User: My target is an SRPBCC family protein from unclassified Caldilineaceae, possibly just one domain of it. How does my minibinder sit on it?

Target: MQASASTFIQASRNRAWSVFTDTSAWPAWYDGIRHAAWVEGKPWADGSMLRLDSRWGVLLACVRLAAEPSMAVIEVRIWSSTAVLVFEVEDSVGGCQAKVRETWHGPAAWLGPITHPARTEKLTRAMAAFRHCAEAL

Starting design: DEEKLKASIKSTEDVIDFAEKEYGIDLSDLRDELKNNAKTVDDSFKVLMKVLDKVEPIDPEQAKFAKAFMKDDHKDYKAHKARNQ

This is the structural model for those sequences.
Amino acid sequence: MQASASTFIQASRNRAWSVFTDTSAWPAWYDGIRHAAWVEGKPWADGSMLRLDSRWGVLLACVRLAAEPSMAVIEVRIWSSTAVLVFEVEDSVGGCQAKVRETWHGPAAWLGPITHPARTEKLTRAMAAFRHCAEAL
Amino acid sequence: DEEKLKASIKSTEDVIDFAEKEYGIDLSDLRDELKNNAKTVDDSFKVLMKVLDKVEPIDPEQAKFAKAFMKDDHKDYKAHKARNQ
């Protein structure tokens, strides 16, 4: 199961990357996240671990790739399943285009017919808030 | 709607299969309840919550997380369905 959203941002690609990689700012834009803290490894290094305090409970996220300033891949374990988050940003006329994609694997992914439209809607709102954060400077 | 019910039942079956394998528990009564009694997505979701109730004594942190997550998603499904009627 996959959900995604994108937005155009009237700011540089490097500005958008800086907002994304500042995990202390995630509560301002990422749906359900209340706090984020690095718990293992150097921030954004391959295999580094991020603790996410969410409205559902604690999540552990592992960085699989951080290709500054263009792409990040994070793996999150959610009970019986995993979610892979891909953040991408590309230059575009007048700014940049930023995209998040969540791909869910395992038994939790089978709820897609129930939750997929809602998750896409939540990601769309999150990307609008992300755009606001990136453009506010 | 009937397609969403079939997908929901399949999803709850897959959770039952996972929980039996991972935790070594017998969920045959809940599998039978799902097969025989689940007429709506809400019925399938209720069976899913009963599965997580069986898991909770064994793995309380994961079961509590899954309950909170899936209740939130089911609430969103019901709100989305109501808006589109």
């Amino acid at each position: 199961m996959q959900a995604s959203a994108s937005t155009f941002i009237q700011a540089s690609r490097n500005r958008a990357w800086s907002v994304f990689t500042d995990t202390s700012a995630w509560p301002a834009w990422y749906d359900g996240i209340r706090h984020a803290a690095w718990v293992e490894g150097k921030p954004w290094a391959d295999g580094s671990m991020l603790r996410l305090d969410s409205r559902w409970g604690v999540l552990l996220a592992c960085v699989r790739l951080a290709a500054e300033p263009s792409m990040a891949v994070i793996e999150v374990r959610i009970w019986s399943s995993t979610a892979v988050l891909v953040f991408e940003v590309e230059d575009s006329v007048g700014g940049c285009q930023a995209k998040v994609r969540e791909t869910w694997h395992g038994p939790a992914a089978w709820l897609g017919p129930i939750t997929h439209p809602a998750r896409t809607e939540k990601l769309t709102r999150a990307m609008a808030a992300f755009r606001h954060c990136a453009e506010a400077l | 709607d009937e397609e969403k019910l079939k997908a929901s039942i399949k999803s709850t079956e897959d959770v039952i299969d996972f929980a039996e394998k991972e935790y070594g528990i017998d969920l045959s009564d809940l599998r039978d309840e799902l097969k025989n009694n689940a007429k709506t997505v809400d019925d399938s979701f209720k069976v899913l919550m009963k599965v997580l109730d069986k898991v909770e004594p064994i793995d309380p942190e994961q079961a509590k997380f899954a309950k909170a997550f899936m209740k939130d998603d089911h609430k969103d499904y019901k709100a989305h369905k109501a808006r589109n009627q």

Reply: All structures and binding outcomes here are predicted rather than measured. The binder leans mainly on helices 1 and 4, with support from helix 3. Helix 1 meets the target's Trp79 loop and the helical stretch around target Trp110 and Ile114. Helix 4 sets Phe65 and Phe69 against target Trp56, then forms salt bridges with target Arg55, Glu121 and Lys122.

User: What does Leu52→Ile/Phe65→Leu/Ala66→Leu/Asp72→Asn do?

Reply: Predicted affinity falls, and the variant has no reliable placement. Binder Phe65 had covered target Trp56, Gly57, Leu59 and Ile78, while binder Asp72 paired with target Arg55 and Lys122. Losing that ring and charge may matter, but no edit is isolated.

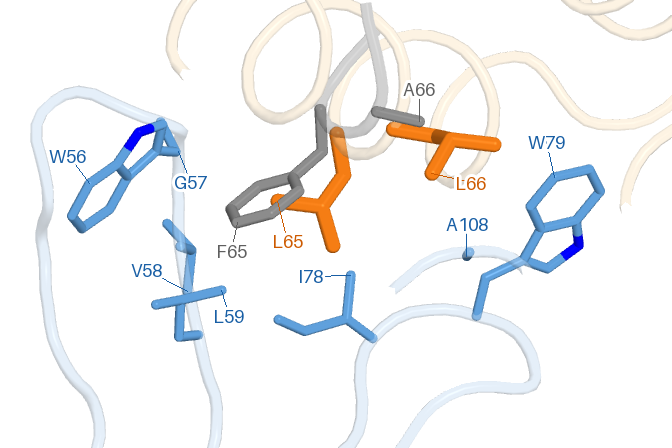
Phe65→Leu/Ala66→Leu near target Trp56, Ile78 and Trp79, with old side chains gray, new ones orange and target residues blue. Only one of the repeated predictions is pictured each time, with dashes for its possible hydrogen bonds; some don't hold up in repeat predictions, and the text doesn't count them.

User: And Tyr23→Ile/Phe65→Glu/Ala68→Trp/His80→Ile?

Reply: It underperforms the start in silico, with no dependable pose. Binder Glu65 would bring charge to a hydrophobic patch, and binder Trp68 might crowd target Trp56, where alanine fitted.

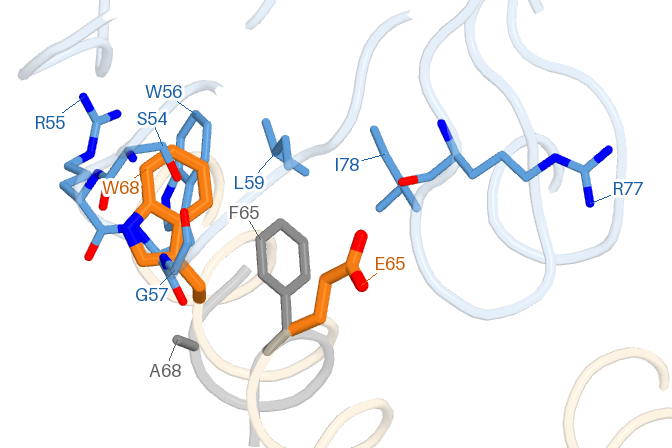
Phe65→Glu/Ala68→Trp, overlaid on the earlier pose, near target Trp56 and Leu59.

User: What about His80→Tyr alone?

Reply: Predicted affinity is about level, so the start stays. Late in binder helix 4, histidine rested on target Pro117, whereas tyrosine finds no lasting partner. That contact seems dispensable here.

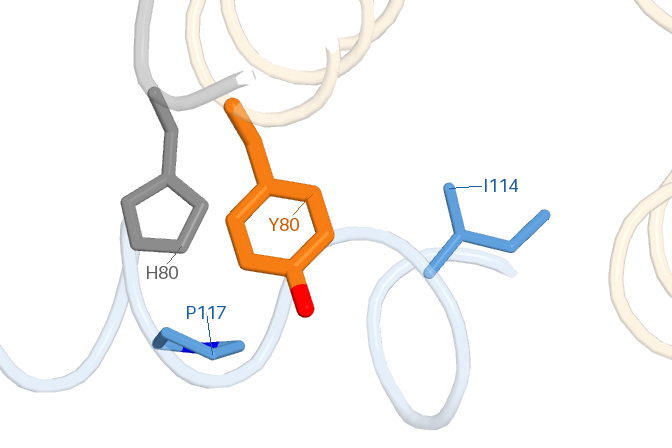
His80→Tyr near target Ile114 and Pro117.

User: How does Tyr23→Phe/Leu52→Phe fare?

Reply: It roughly ties the start in silico and is not kept. Both original binder residues met target Trp79, Tyr23 through a hydrogen bond that phenylalanine cannot make. The new pose is uncertain, so contacts cannot explain the tie.

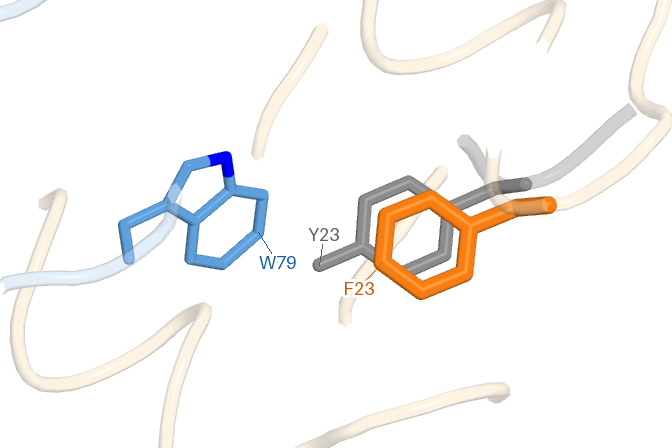
Tyr23→Phe beside target Trp79.

User: And Val15→Lys/Tyr23→Met/Phe65→Asn/Asp73→Thr?

Reply: This is predicted to bind more weakly, and its placement is unresolved. Binder Val15 lay against target Trp79 and Trp110, and binder Phe65 against the patch around target Trp56. Polar replacements plausibly suit those greasy surfaces poorly.

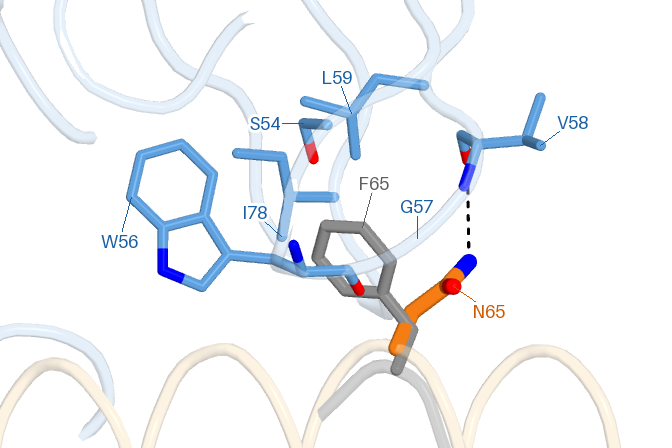
Phe65→Asn near target Trp56, Leu59 and Ile78.

User: What comes of Ser11→Gly/His80→Tyr?

Reply: Predicted affinity rises, making this the current lead. In binder helix 1, Gly11 grazes target Pro107 as well as Trp110. Binder Tyr80 rests on target Pro117 and binder Asp73 gains a salt bridge to target Arg119, though binder Met70 leaves target Trp110. Since Tyr80 alone changed little, glycine probably contributes, perhaps by letting the helix settle differently.

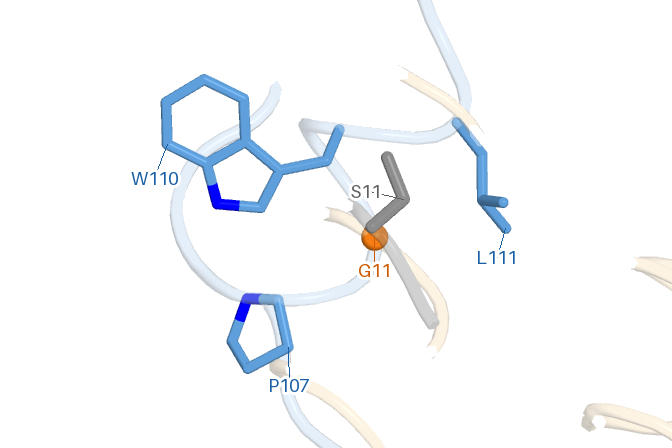
Ser11→Gly near target Pro107, Trp110 and Leu111.

User: What about Phe69→Leu?

Reply: Predicted affinity is lower than the current lead's. This binder helix 4 position keeps target Trp56 but trades target Trp104 for Leu111. As the only edit, it suggests that a ring reaching both tryptophans is worth more than a smaller aliphatic group.

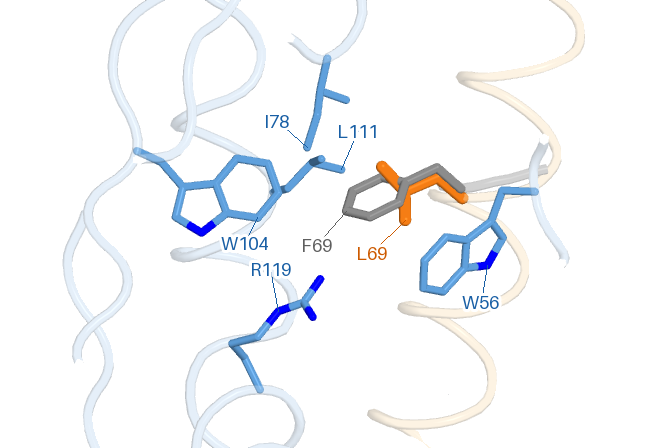
Phe69→Leu among target Trp56, Trp104 and Leu111.

User: And Phe18→Tyr/Leu52→Arg?

Reply: Predicted affinity falls sharply, and no trustworthy pose emerges. Binder Phe18 and Leu52 both lay against target Trp79. Burying arginine's charge there could be costly, though this trial cannot separate the edits.

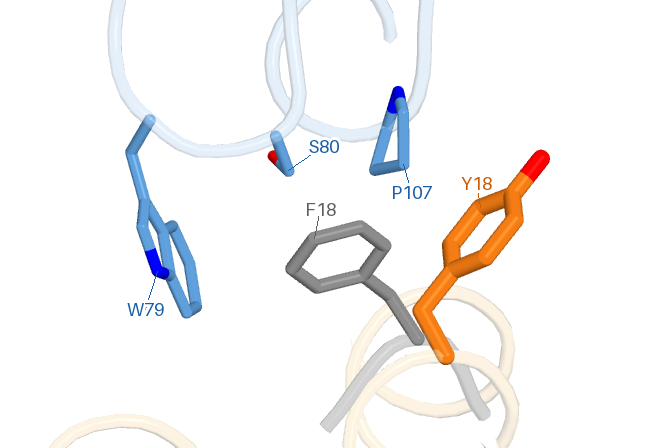
Phe18→Tyr, overlaid on the earlier pose, near target Trp79, Ser80 and Pro107.

User: How does Ala7→Gly/Phe69→Tyr/Tyr80→Phe do?

Reply: It underperforms in silico. Binder Phe80 still meets target Pro117, but binder Tyr69 loses target Trp104, as leucine did, and the salt bridge to target Arg119 disappears. Position 69 may have little room for a hydroxyl.

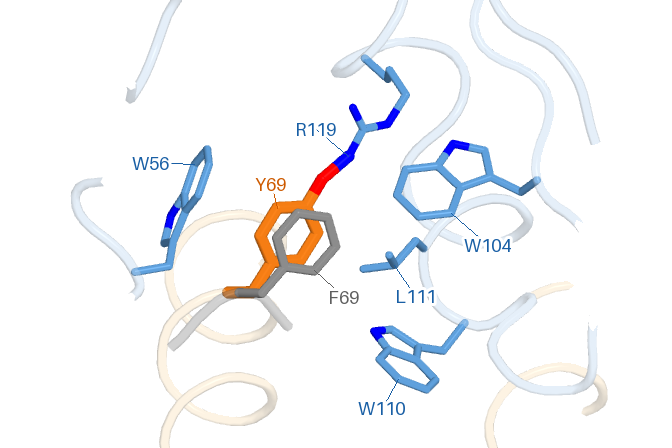
Phe69→Tyr near target Trp56, Trp104 and Arg119.

User: And Leu48→Glu/Asp72→Asn/Asp76→Glu/Tyr77→Glu?

Reply: It is predicted to bind far more weakly, with no settled pose. The binder gives up the charge that paired Asp72 with target Arg55, and the Tyr77 ring that covered target Ile114 and Thr115. New acids near target Leu111 and Ile114 probably add to the cost.

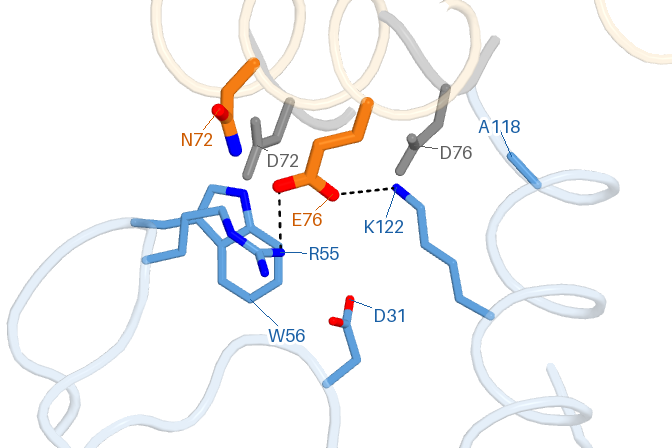
Asp72→Asn/Asp76→Glu near target Arg55, Trp56 and Lys122.

User: What does Leu52→Ile/Gln62→Met do?

Reply: Predicted affinity is much lower. Both original binder residues touched target Trp79, from helices 3 and 4. The variant cannot be placed reliably, and the old contacts don't explain why such modest edits cost so much.

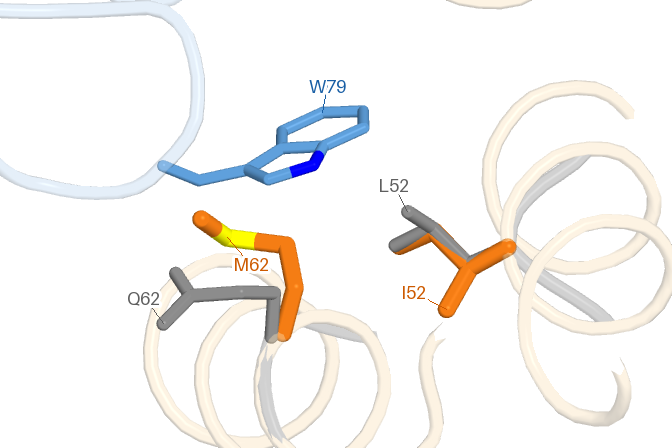
Leu52→Ile/Gln62→Met, overlaid on the earlier pose, beside target Trp79.

User: And Thr12→Val/Asp14→Arg/Val15→Ile?

Reply: It outperforms the current lead in silico and replaces it. Binder helix 1 shifts its contacts toward target Trp110, which binder Arg14, Ile15 and Phe18 now all press against, while binder Phe18 and Tyr23 release target Trp79. Binder Val12 just brushes target Leu111. Fuller coverage of the target's Trp110 ring may explain the gain, but no single edit can take credit.

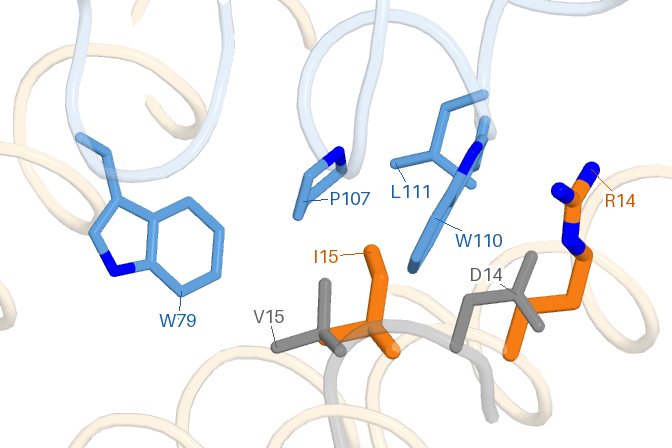
Asp14→Arg/Val15→Ile near target Trp79, Pro107 and Trp110.

User: What about Gln62→Ser/Ala63→Gly/Ala68→Pro?

Reply: Predicted affinity falls steeply, leaving no credible pose. Binder Gln62 had met target Trp79, and binder Ala68 target Trp56. Glycine loosens helices and proline breaks their backbone hydrogen bonding, so binder helix 4 may be disrupted.

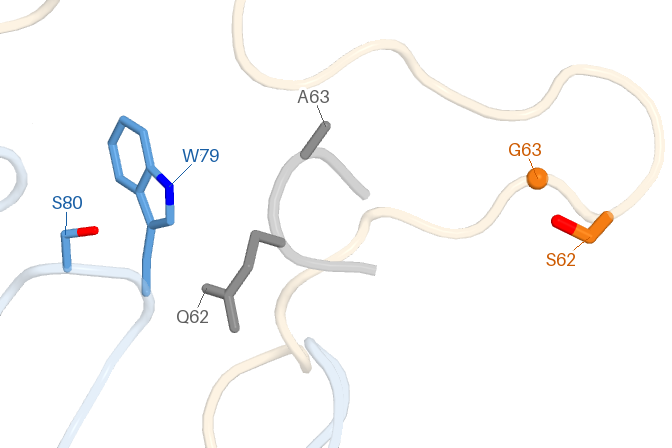
Gln62→Ser/Ala63→Gly, overlaid on the earlier pose, near target Trp79 and Ser80.

User: And Arg14→Ser/Ile15→Val?

Reply: The pair is predicted to bind more weakly. Binder Ser14 still touches target Trp110, but binder Val15 and Phe18 turn from it back to target Trp79. This supports the idea that larger side chains here help cover target Trp110.

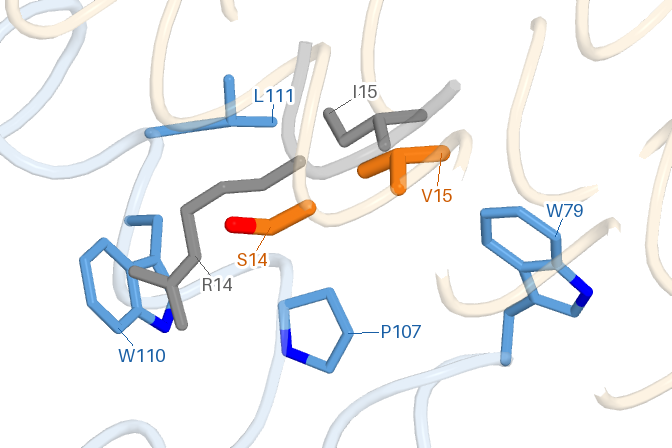
Arg14→Ser/Ile15→Val near target Trp79 and Trp110.

User: How does Ala7→Lys/Leu52→Tyr/Tyr80→Asn fare?

Reply: It underperforms in silico. Binder positions 7 and 52 keep their target partners, Pro113 and Trp79. Binder Asn80, however, only skims target Glu121, where tyrosine covered both it and Pro117, and binder Lys4 and Ser8 leave target Ile114. Either loss could contribute.

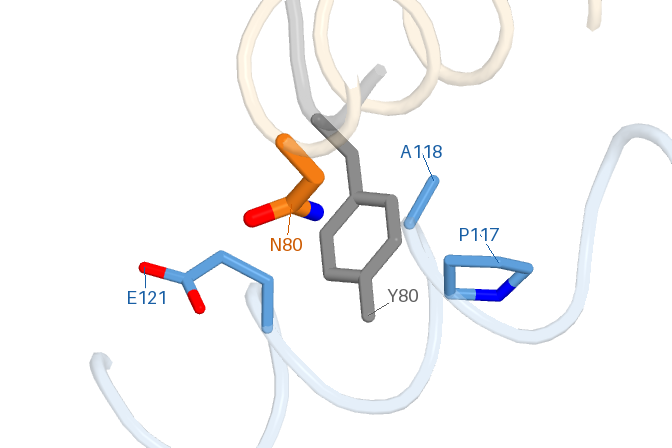
Tyr80→Asn near target Pro117, Ala118 and Glu121.

User: And Asp73→Glu?

Reply: Predicted affinity is higher, and this becomes the current lead. In binder helix 4, Glu73 keeps target Thr115 and the salt bridge to target Arg119, and adds another to target Lys122. The extra methylene presumably gives the acid more reach. Binder Val41 and Phe45 also gain packing against target Ile114 and Leu111, respectively.

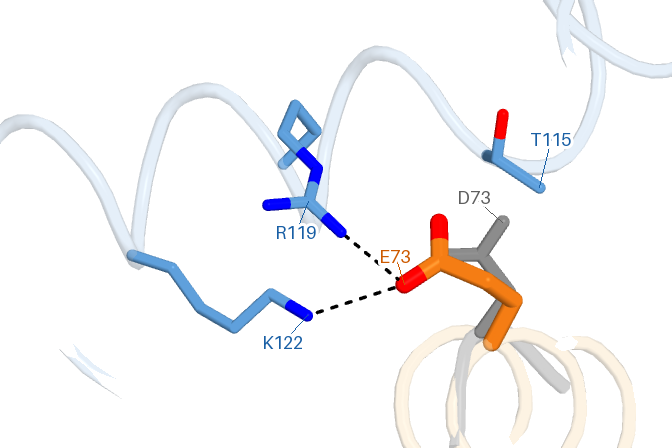
Asp73→Glu near target Thr115, Arg119 and Lys122.

User: What comes of Glu22→Lys/Gln62→Ser?

Reply: Predicted affinity hardly moves, so the current lead stands. Binder Lys22 gains a hydrogen bond to target Ser80, while the shorter binder Ser62 nearly lets go of target Trp79. The effects may cancel, or both may be small.

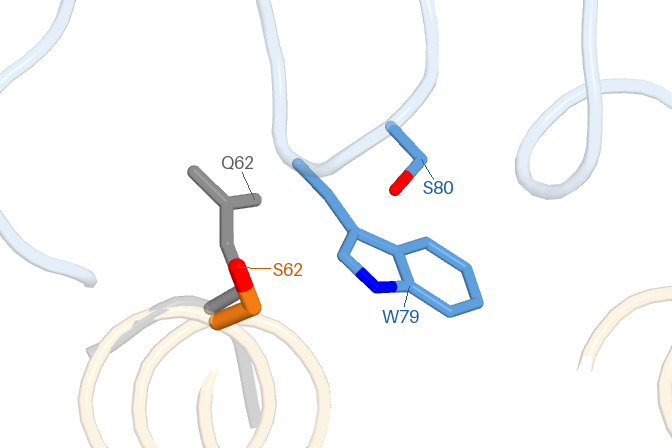
Gln62→Ser near target Trp79 and Ser80.

User: And Phe18→Tyr/Ala19→Leu/Gln62→Ser/Tyr80→Trp?

Reply: This is predicted to bind more tightly and becomes the current lead. Binder Trp80 spreads across target Pro117, Ala118 and Glu121. Target Trp79 now hydrogen-bonds with binder Ser62, meets binder Phe65 and grazes binder Leu19, but loses binder Leu52. Binder Tyr18 keeps phenylalanine's partners, while binder Glu73 drops its bridge to target Lys122. The broader ring and new hydrogen bond may help, though neither is isolated.

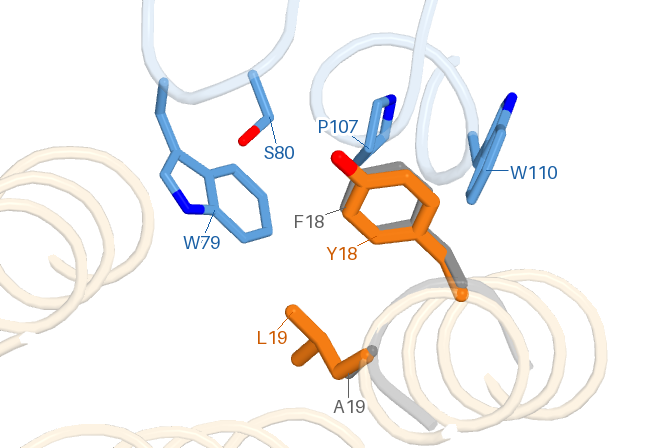
Phe18→Tyr/Ala19→Leu near target Trp79, Ser80, Pro107 and Trp110.

User: What about Ala66→Tyr/Phe69→Val/Glu73→Ala/Asn84→Arg?

Reply: It underperforms heavily in silico and is dropped. Binder Val69 keeps target Trp56 but loses Ile78, Trp104 and Ala108, and binder Ala73 cannot pair with target Arg119. Binder Trp80 also slips off target Ala118 and Glu121. These losses seem to outweigh binder Tyr66 reaching target Pro107, and binder Arg84 finds no steady partner.

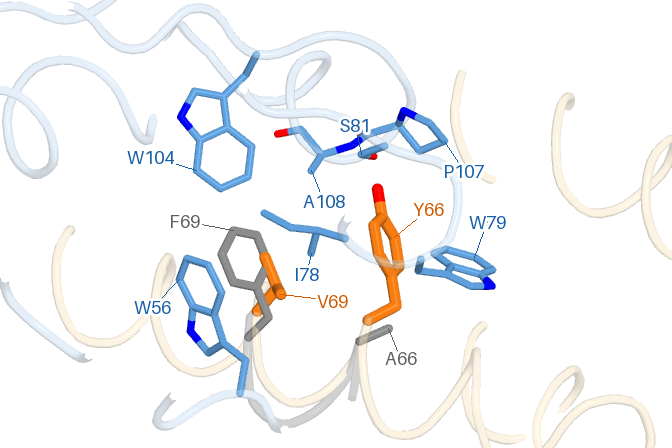
Ala66→Tyr/Phe69→Val near target Trp56, Trp79, Trp104 and Pro107.

User: Which design is best overall?

Reply: It carries Ser11→Gly/Thr12→Val/Asp14→Arg/Val15→Ile/Phe18→Tyr/Ala19→Leu/Gln62→Ser/Asp73→Glu/His80→Trp. Its predicted affinity is far higher than the start's, and its interface is modelled with confidence.

Final design: DEEKLKASIKGVERIIDYLEKEYGIDLSDLRDELKNNAKTVDDSFKVLMKVLDKVEPIDPESAKFAKAFMKDEHKDYKAWKARNQ

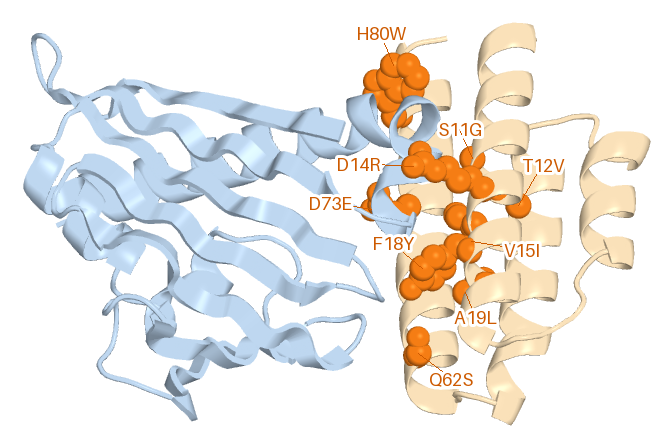
The final complex, with the target pale blue, the binder pale orange and side chains that differ from the start as orange spheres.

User: So what does this target want from a binder?

Reply: The predictions favor hydrophobic cover for the target's tryptophans, bordered by acids. On binder helix 4, Phe65 and Phe69 cover the patch around target Trp56 and Ile78, with Phe69 also reaching target Trp104. Binder Asp72, Glu73 and Asp76 pair with target Arg55, Arg119 and Lys122, respectively. Single edits support Phe69 and Glu73 most directly.

From combined edits, the predictions also favor glycine at binder position 11, sizeable side chains at 14, 15 and 18 around target Trp110, and a broad ring at binder position 80 over target Pro117. They disfavor replacing binder Phe69 and, less certainly, putting polar groups at binder positions 15 or 65, charging 48, 52 or 77, neutralizing the helix 4 acids, or placing proline and glycine within that helix.